The target was the Tox-MPTase3 domain-containing protein from Alphaproteobacteria, and the binder was an 88-residue minibinder. The binder covered a surface built mainly from the target's N-terminal segment. Phe5, Val6, Ala9 and Leu10 gave it a greasy stripe, Arg12, Arg15 and Lys19 continued the helix with positive charge, and Arg2, Met3 and Ser4 formed a loop at the near end. Trp52, Thr57, Asp59, Val60 and Arg87 bordered the patch.

Target sequence: MRMSFVDQALFRKFRTYVKDDMPEVAKVGKIRRAFQRYGQLDRASLERALRWGEQPTIDVTPLSGSYGEFVPTPGNNVIKIDTDLVRKFEAGTDLVKTRSGAKVHLAGVTILHEMIHWADNIDGTDYPGEEGEKFERMVYGKVLHL

Starting binder sequence: FLDRFRFRLKQFYNRYEDADARRYFDLFLRELFRDGFFSDFLREIGFDDDDIRRFQRLFNSADDDDDKEEAFIRFIAFLLNRAARRQQ

In silico complex, binder last:
């Protein structure tokens, strides 16, 4: 994953999370299986995508009515995450509960949700929208909200 | 002013997103010394040759890619802070 130096300078805790914590997600078997099923992304490609310096790019920008966005155009490698959600991450106020009661960062959930759409778009064959929600239901037991 | 400056820095990053921090810093310095939007913007916030030499020494003293990346992030934070003070 990549971030612009502007976003890295503005969102230091989020940068550390994306750089250091997001790569550890590939160690979770359920997440790997969900990416295989809903994103058609194998383990090696998932591990590469989560590695700091690799595509996709996380762009922190204001969004209207969503936590994240991926536009499924050919060759697009930019995942948008809502600025206000990232500010809540920085403040420690983006924690939500899974169905099992575990607390997770909604900013991280949103990145993985949009990565499903990004991964599907690599092969150019899948429909946007539903696969991200199916990912969340498989991994977290429900679609997560603040 | 600050939002325009943030936007221009993101546009600059998008042109060179495959560059490492050292290459990115060298390209940014080259853009600074050319006529254009960045040179005018940086002059308005009072960014001068002393600022360049200071950050170039800090960047060149960094031992590895992680330390060079940190030095450049600190440099961008400095620019954003000065732009914010100028807006006041």
């Amino acid at each position: 994953m990549r971030m612009s130096f502007v976003d890295q300078a503005l969102f230091r805790k989020f940068r550390t999370y994306v750089k250091d914590d997001m790569p550890e997600v590939a160690k979770v078997g359920k997440i790997r299986r969900a990416f295989q099923r809903y994103g058609q992304l194998d383990r090696a490609s998932l591990e590469r995508a989560l590695r700091w310096g690799e595509q996709p790019t996380i762009d922190v920008t204001p969004l209207s009515g969503s936590y994240g966005e991926f536009v499924p155009t050919p060759g697009n490698n930019v995942i948008k995450i809502d600025t206000d959600l990232v500010r809540k991450f920085e403040a420690g106020t983006d924690l939500v509960k899974t169905r099992s009661g575990a607390k997770v960062h909604l900013a991280g959930v949103t990145i993985l949700h949009e990565m499903i759409h990004w991964a599907d778009n690599i092969d150019g064959t899948d429909y946007p929208g539903e696969e991200g929600e199916k990912f969340e239901r498989m991994v977290y037991g429900k679609v997560l909200h603040l | 002013f600050l939002d325009r400056f943030r936007f221009r820095l993101k546009q600059f990053y998008n042109r060179y997103e495959d560059a490492d921090a050292r290459r990115y810093f060298d390209l940014f310095l080259r853009e600074l010394f050319r006529d254009g939007f960045f040179s005018d913007f940086l002059r308005e916030i009072g960014f001068d040759d002393d600022d360049i030499r200071r950050f170039q020494r800090l960047f060149n003293s960094a031992d590895d890619d992680d330390d060079k990346e940190e030095a450049f992030i600190r440099f961008i934070a400095f620019l954003l802070n000065r732009a914010a003070r100028r807006q006041q």

In the starting model, binder helices 1 and 5 did most of the work. On helix 1, Leu9 and Lys10 lay against target Val6, Lys10 also paired with target Asp7 and Asp59, and Tyr13 reached target Met3, Ser4 and Phe5. On helix 5, Phe72, Ile73 and Ile76 covered target Phe5 and its neighbors, while Glu69 and Glu70 formed salt bridges with target Arg15 and Arg12. Structures and outcomes alike were computed, not measured: each candidate was judged from its modelled complex and how well the interface scored. Whether any of these designs really binds is unknown.

## Candidate 1: F72L + I76K

The binder bearing F72L + I76K was predicted to stick to the target far worse than the parent sequence, which was kept. Both positions were on binder helix 5. Phe72 had rested on target Phe5, and Ile76 had covered target Phe5, Val6 and Ala9. The model gave no trustworthy placement for the new side chains, so their contacts could not be read. A likely reason is that Lys76 brought a charge to a greasy patch, but the two mutations were not separated.

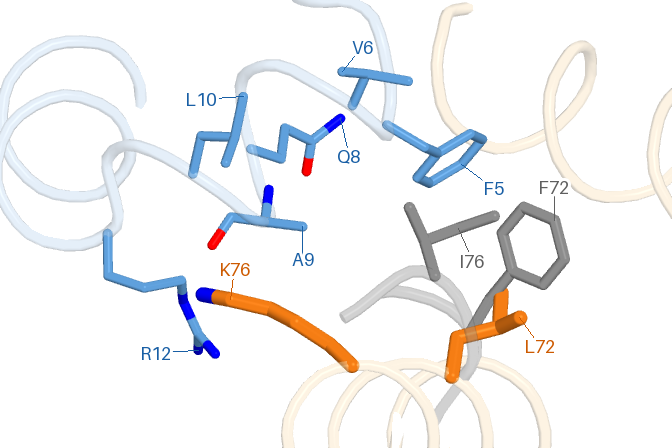
The F72L + I76K variant laid onto the earlier design's pose, with old side chains in gray, new ones in orange and target residues Phe5, Val6, Gln8, Ala9, Leu10 and Arg12 in blue. Only one of the repeated predictions is pictured each time, with dashes for its possible hydrogen bonds; the discussion ignores those that don't recur across predictions.

## Candidate 2: E17W + E69L

Variant E17W + E69L was annotated as strongly affinity-lowering by the predictions, and the parent sequence stayed in place. Glu17, in a binder loop, had only grazed target Arg2, Gln55 and Thr57. Glu69, on helix 5, had done more: it formed a salt bridge with target Arg15, hydrogen-bonded to target Trp52 and touched target Phe5. The new complex was not modelled reliably enough to show what replaced those contacts. Leucine cannot form a salt bridge, which may have cost the binder its hold on Arg15, though E17W could also have contributed.

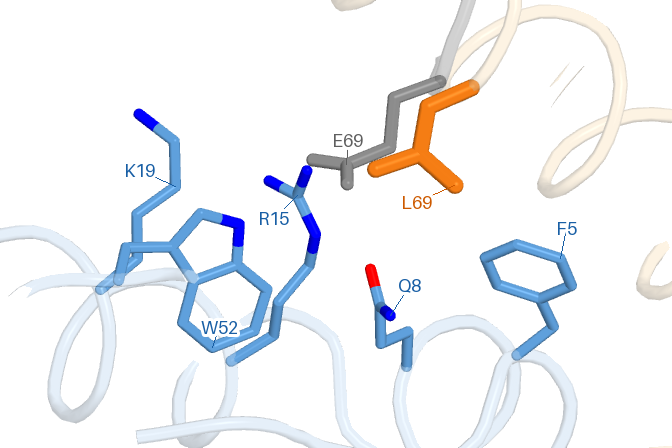
Close-up of E69L, with target residues Phe5, Gln8, Arg15, Lys19 and Trp52.

## Candidate 3: I73W + A77L

Note re I73W + A77L: predicted to weaken affinity for the target by a wide margin, so neither mutation was carried forward. Ile73 sat centrally on helix 5, against target Phe5, Gln8, Ala9, Arg12 and Arg15. Ala77, one turn further along, made only slight contact with target Ala9. Both replacements were larger, and the model found no dependable arrangement for them. Crowding is a reasonable inference, but the pair does not show which residue mattered more.

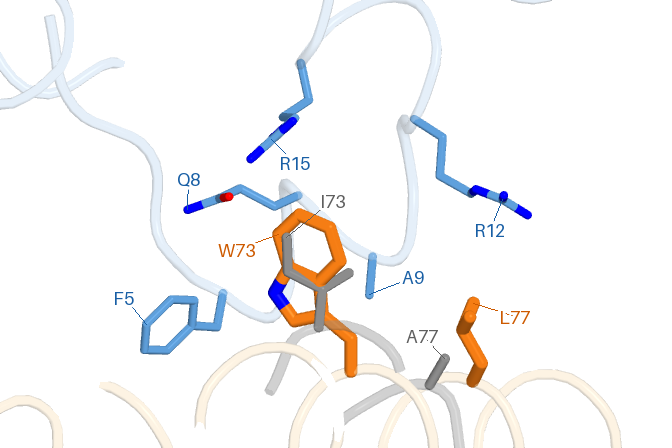
Close-up of I73W + A77L, with target residues Phe5, Gln8, Ala9, Arg12 and Arg15.

## Candidate 4: I76T

Record for substitution set I76T; standing against the parent sequence: predicted to outperform it. The mutation was carried forward. Ile76 had covered target Phe5, Val6 and Ala9; Thr76 kept Val6 and Ala9 but let go of Phe5. Elsewhere, binder Tyr13 moved onto target Val6 and lost its hydrogen bond to the backbone of target Met3, along with its packing on Met3 and Ser4. Binder Arg6 came near target Arg87, a pairing of like charges. Threonine is smaller than isoleucine yet still partly nonpolar, which may be why it suited this spot, although the contact changes alone did not foretell a gain.

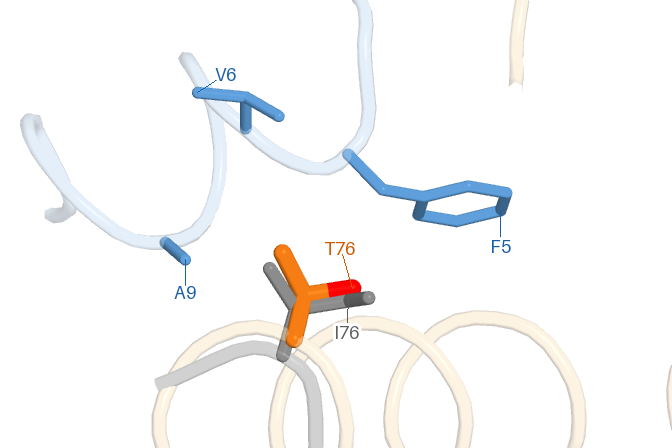
Close-up of I76T, with target residues Phe5, Val6 and Ala9.

## Candidate 5: R6Y

The binder bearing R6Y was expected to stick to the target far worse than the parent sequence, which therefore still carried Arg6. This helix 1 residue had lain against target Leu10 while sitting close to the positive charge of target Arg87. Removing one of two like charges might have seemed helpful, and tyrosine can also pack on a greasy neighbor. No reliable pose emerged for Tyr6, however, so the contacts do not explain the large predicted loss.

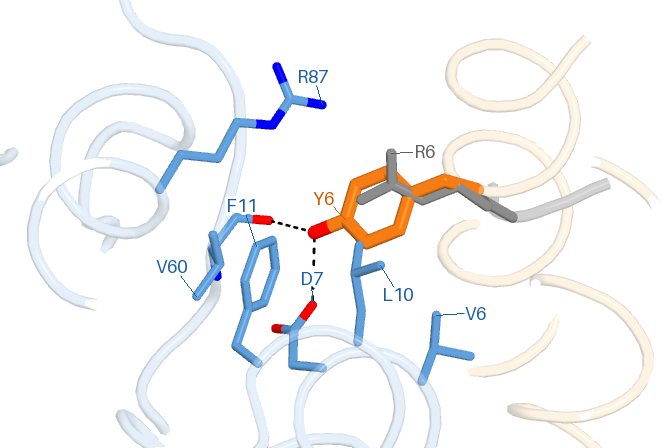
Close-up of R6Y, with target residues Val6, Asp7, Leu10, Phe11, Val60 and Arg87.

## Candidate 6: R6M + L80M

Variant R6M + L80M was annotated as markedly affinity-lowering in the computed ranking, and both mutations were dropped. Arg6 on helix 1 and Leu80 on helix 5 both packed against target Leu10, so the pair altered two sides of one contact. Methionine is nonpolar and flexible, and at position 6 it also removed the charge near target Arg87. The modelled complex was too uncertain to show new contacts. Together with R6Y, the result suggests that Arg6 was worth more than its awkward charge pairing implied, but L80M clouds this second test.

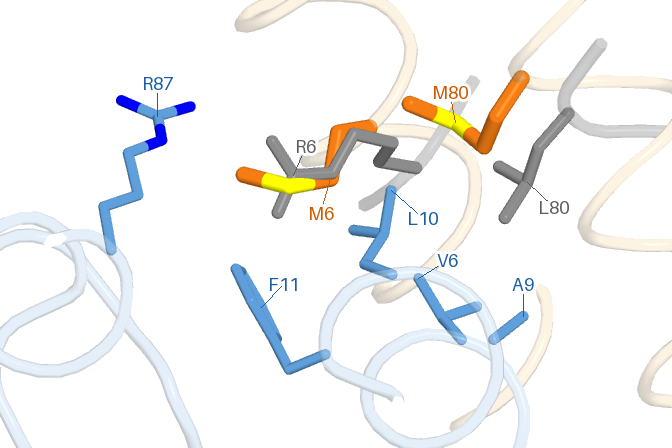
Close-up of R6M + L80M, with target residues Val6, Ala9, Leu10, Phe11 and Arg87.

## Candidate 7: E17I

Note re E17I: predicted to improve affinity for the target, and it joined the parent sequence. Glu17, in the loop after helix 1, had only skimmed target Arg2. Ile17 made similarly faint contact, now with target Phe5. The exchange put a greasy side chain beside a greasy target residue, which may have helped a little. It also gave up a negative charge near a positive one, so charge does not explain the gain, and the contacts were too light to settle the matter.

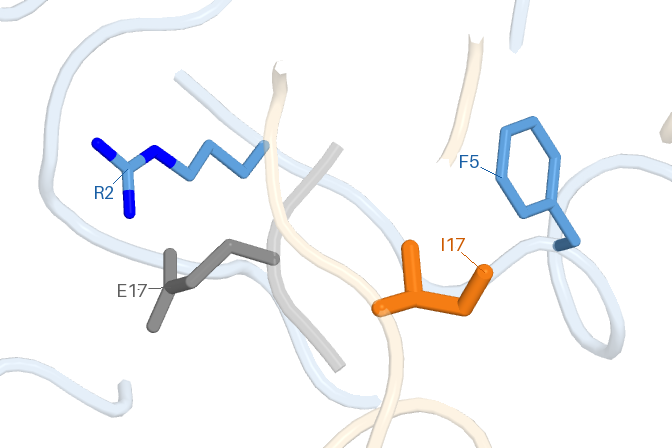
Close-up of E17I, with target residues Arg2 and Phe5.

## Candidate 8: A21F + F72M

Record for substitution set A21F + F72M; standing against the parent sequence: modelled to outperform it. Both mutations were kept. Ala21, on helix 2, had been too far from the target for a lasting contact, whereas Phe21 packed on target Phe5. On helix 5, Met72 stayed on that same phenylalanine in place of Phe72. Binder Asp18 also formed a salt bridge with target Arg2. The added aromatic contact from Phe21 is a plausible source of the gain, but the share owed to each mutation is unknown.

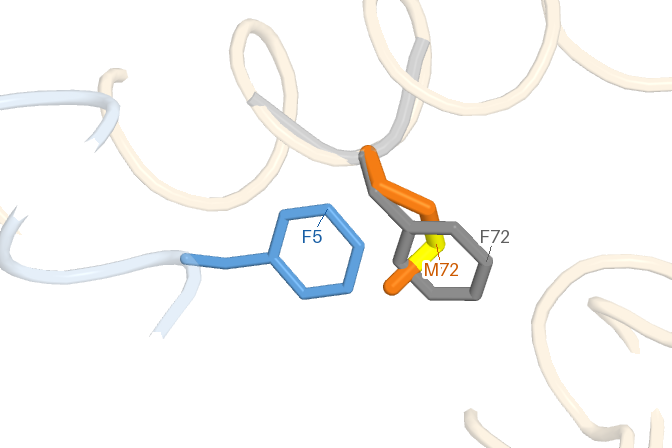
Close-up of F72M, with target residue Phe5.

## Candidate 9: D66S + I73F

The binder bearing D66S + I73F was predicted to stick to the target far worse than the parent sequence, and neither mutation was retained. Both were on helix 5. Asp66 had formed a salt bridge with target Lys19, and Ser66 made no lasting contact. Phe73 still packed on target Gln8, Ala9 and Arg12 but lost Phe5 and Arg15. The salt bridges from binder Glu69 to target Arg15 and from Glu70 to target Arg12 vanished too, as did the contact between Thr76 and target Ala9. Tyr13 regained its contacts with target Met3, and Arg6 reached Val6. The loss of three charge pairings probably outweighed those gains.

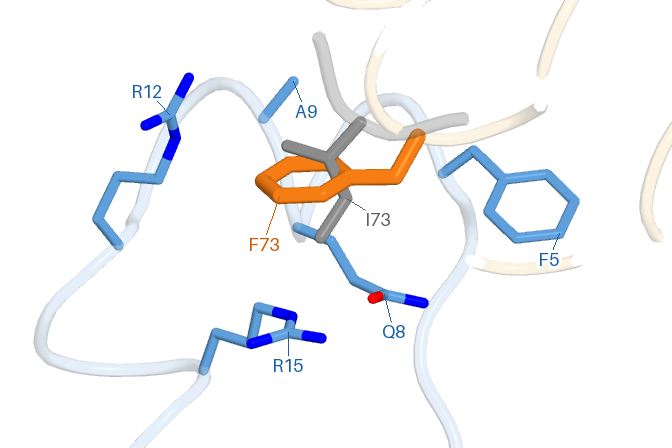
Close-up of I73F, with target residues Phe5, Gln8, Ala9, Arg12 and Arg15.

## Candidate 10: F25L + D40R + D48T

Variant F25L + D40R + D48T was annotated as affinity-enhancing by the predictions, and all three mutations were carried forward. They lay on helix 2, helix 3 and a loop, and none of the three positions held a contact with the target before or after. Changes appeared elsewhere: Tyr13 again hydrogen-bonded to the backbone of target Met3 and packed on that residue, and Arg6 reached target Val6, while Glu69 and Ile73 lost their packing on target Phe5. This mixed exchange does not explain the gain, nor can it be assigned to one mutation.

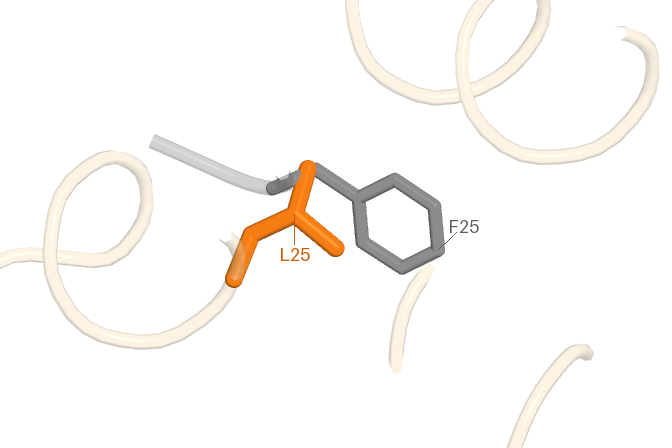
Close-up of F25L, with no target residue near enough to be drawn.

## Candidate 11: S61A

Note re S61A: predicted to weaken affinity for the target, so Ser61 remained. It sat on helix 4, away from the interface, and Ala61 touched nothing on the target either. The mutation removed a small polar group, but the contacts offer no reason for the loss.

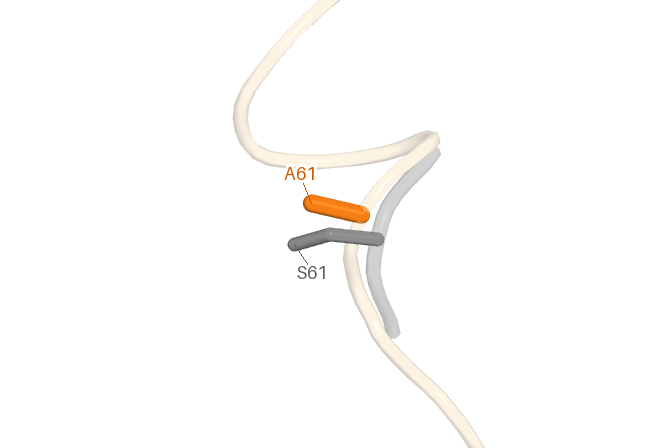
Close-up of S61A, with no target residue near enough to be drawn.

## Candidate 12: F1M + Q87D

Record for substitution set F1M + Q87D; standing against the parent sequence: predicted to underperform it. Both mutations were set aside. They lay near opposite ends of the binder chain, Phe1 in a loop and Gln87 on helix 5, and neither the old nor the new residues met the target. The interface contacts leave the result unexplained.

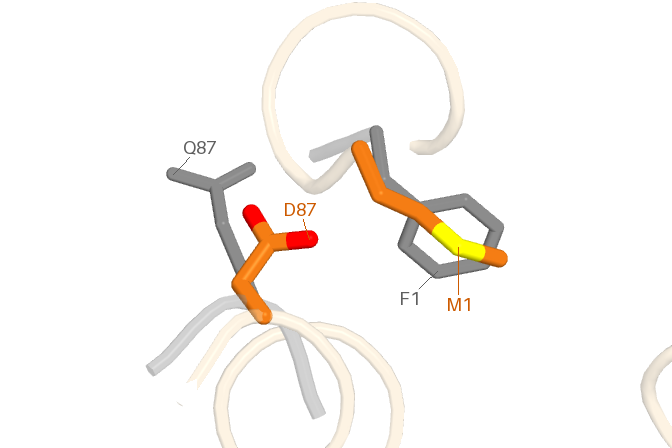
Close-up of F1M + Q87D, with no target residue near enough to be drawn.

## Candidate 13: F7R + D20S + F37Y

The binder bearing F7R + D20S + F37Y was predicted to stick to the target worse than the parent sequence, which stayed unchanged. The three sites, on helix 1, a loop and helix 3, made no direct contact in either version. Even so, Tyr13 lost its hydrogen bond to the backbone of target Met3 and its packing on Met3 and Ser4, shifting onto Val6, while Glu69 regained target Phe5. The loosened hold on the Met3 loop may have contributed, though the same shift accompanied the favorable I76T.

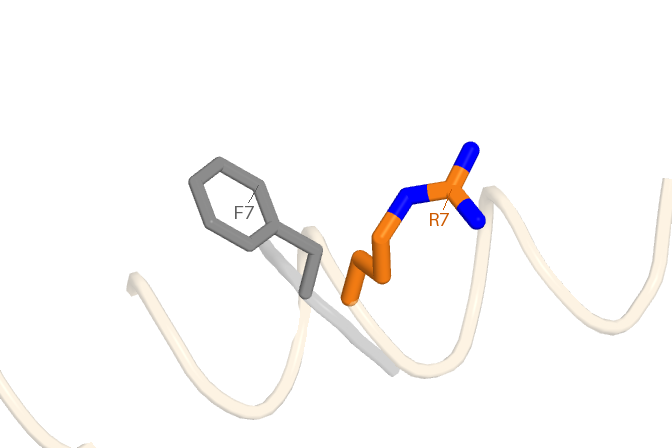
Close-up of F7R, with no target residue near enough to be drawn.

## Candidate 14: L2P

Variant L2P was annotated as affinity-lowering by the predictions, and Leu2 was kept. This residue lay at the start of helix 1 and had no contact with the target, nor did Pro2. Proline is often a poor fit in a helix, so the mutation may have disturbed the binder's own fold, but the interface contacts do not show this.

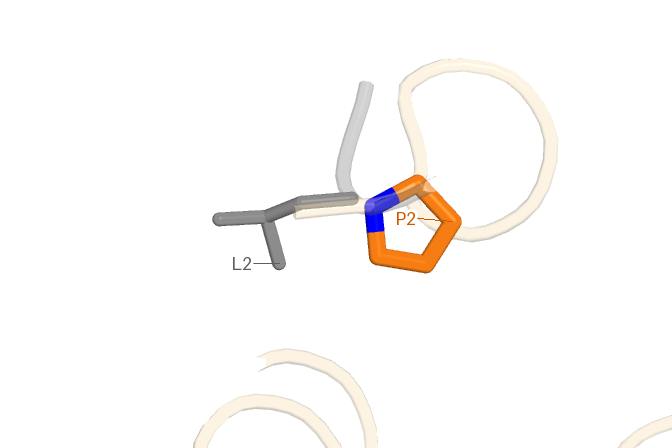
Close-up of L2P, with no target residue near enough to be drawn.

## Candidate 15: E69Y + M72F + I73Q

Note re E69Y + M72F + I73Q: predicted to weaken affinity for the target severely, and none of the three was carried forward. On helix 5 of the parent, Glu69 paired with target Arg15 and contacted Trp52, Met72 lay on target Phe5, and Ile73 packed on target Gln8, Ala9, Arg12 and Arg15. The new complex had no dependable pose. E69Y removed a negative charge facing Arg15, and I73Q put a polar side chain where a greasy one had packed; either could have hurt. M72F merely restored the starting residue, but its separate effect here is unknown.

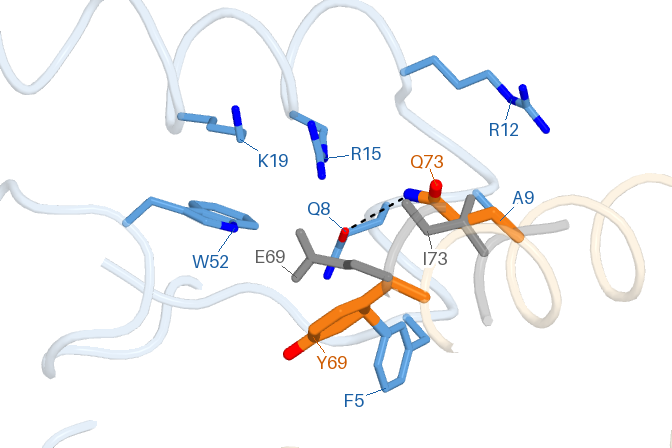
Close-up of E69Y + I73Q, with target residues Phe5, Gln8, Ala9, Arg12, Arg15, Lys19 and Trp52.

## Candidate 16: Q56T

Record for substitution set Q56T; standing against the parent sequence: expected to underperform it. Gln56 was retained. It sat on helix 4, clear of the target, and Thr56 gained no contact there. The result cannot be traced to the interface.

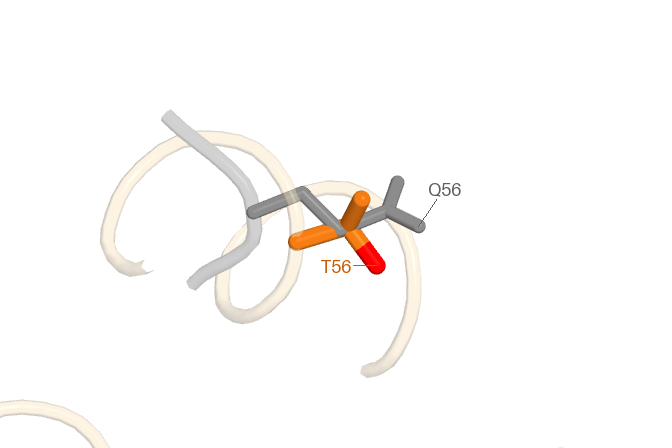
Close-up of Q56T, with no target residue near enough to be drawn.

## Candidate 17: N81E

The binder bearing N81E was predicted to stick to the target worse than the parent sequence, so Asn81 stayed. Although helix 5 carried much of the interface, this position did not touch the target with either residue. Glutamate added a negative charge, but no contact explains why that would matter.

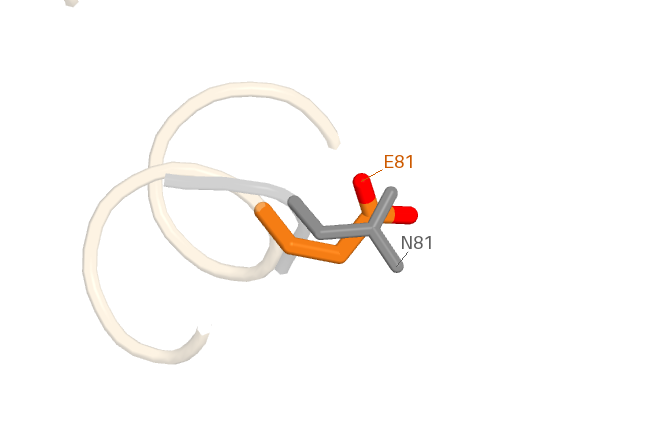
Close-up of N81E, with no target residue near enough to be drawn.

## The final design

The overall best was the parent sequence left after candidate 10. It combined I76T, E17I, A21F, F72M, F25L, D40R and D48T, and was predicted to be far better than the starting design, with a confidently modelled interface.

Final binder sequence: FLDRFRFRLKQFYNRYIDADFRRYLDLFLRELFRDGFFSRFLREIGFTDDDIRRFQRLFNSADDDDDKEEAMIRFTAFLLNRAARRQQ

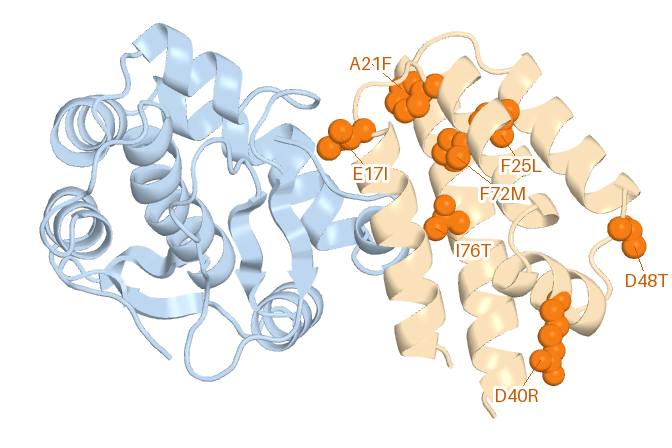
The whole final complex, with the target in pale blue, the binder in pale orange and the side chains that differ from the start as orange spheres.

## What this target wants from a binder

The predictions favor a binder that covers target Phe5, Val6, Ala9 and Leu10 with modest nonpolar side chains and meets the surrounding arginines with acids. On helix 5, position 73 was best left as isoleucine: tryptophan, phenylalanine and glutamine all accompanied large predicted losses, though always alongside other mutations. Position 76 favored threonine over isoleucine in a clean single test, while lysine failed in a pair. Methionine at 72 was compatible with a gain, but its own effect was never isolated.

Acidic residues suited the positive side of the site. Glu69 faced target Arg15, Glu70 faced Arg12, and Asp18 faced Arg2. Both replacements of Glu69, by leucine and by tyrosine, came in sets that fared far worse. Asp66, opposite Lys19, also looks worth keeping, with the same caution.

On helix 1, the predictions favor keeping Leu9 and Lys10 against Val6, with Lys10 also pairing with Asp7 and Asp59, and Tyr13 near the Met3 loop; none of these three was itself mutated. Arg6 should stay despite its closeness to Arg87, since tyrosine alone was predicted to be much worse. Isoleucine at 17 was favored on its own, and phenylalanine at 21 offered a new contact with Phe5, though it was tested only with F72M.

The main things to avoid are bulk or polarity at position 73, loss of acids facing the arginines, and casual changes away from the interface. Several of those lowered the predicted ranking without any contact to explain it, yet F25L + D40R + D48T raised it, so distant positions are better tested than assumed to be neutral.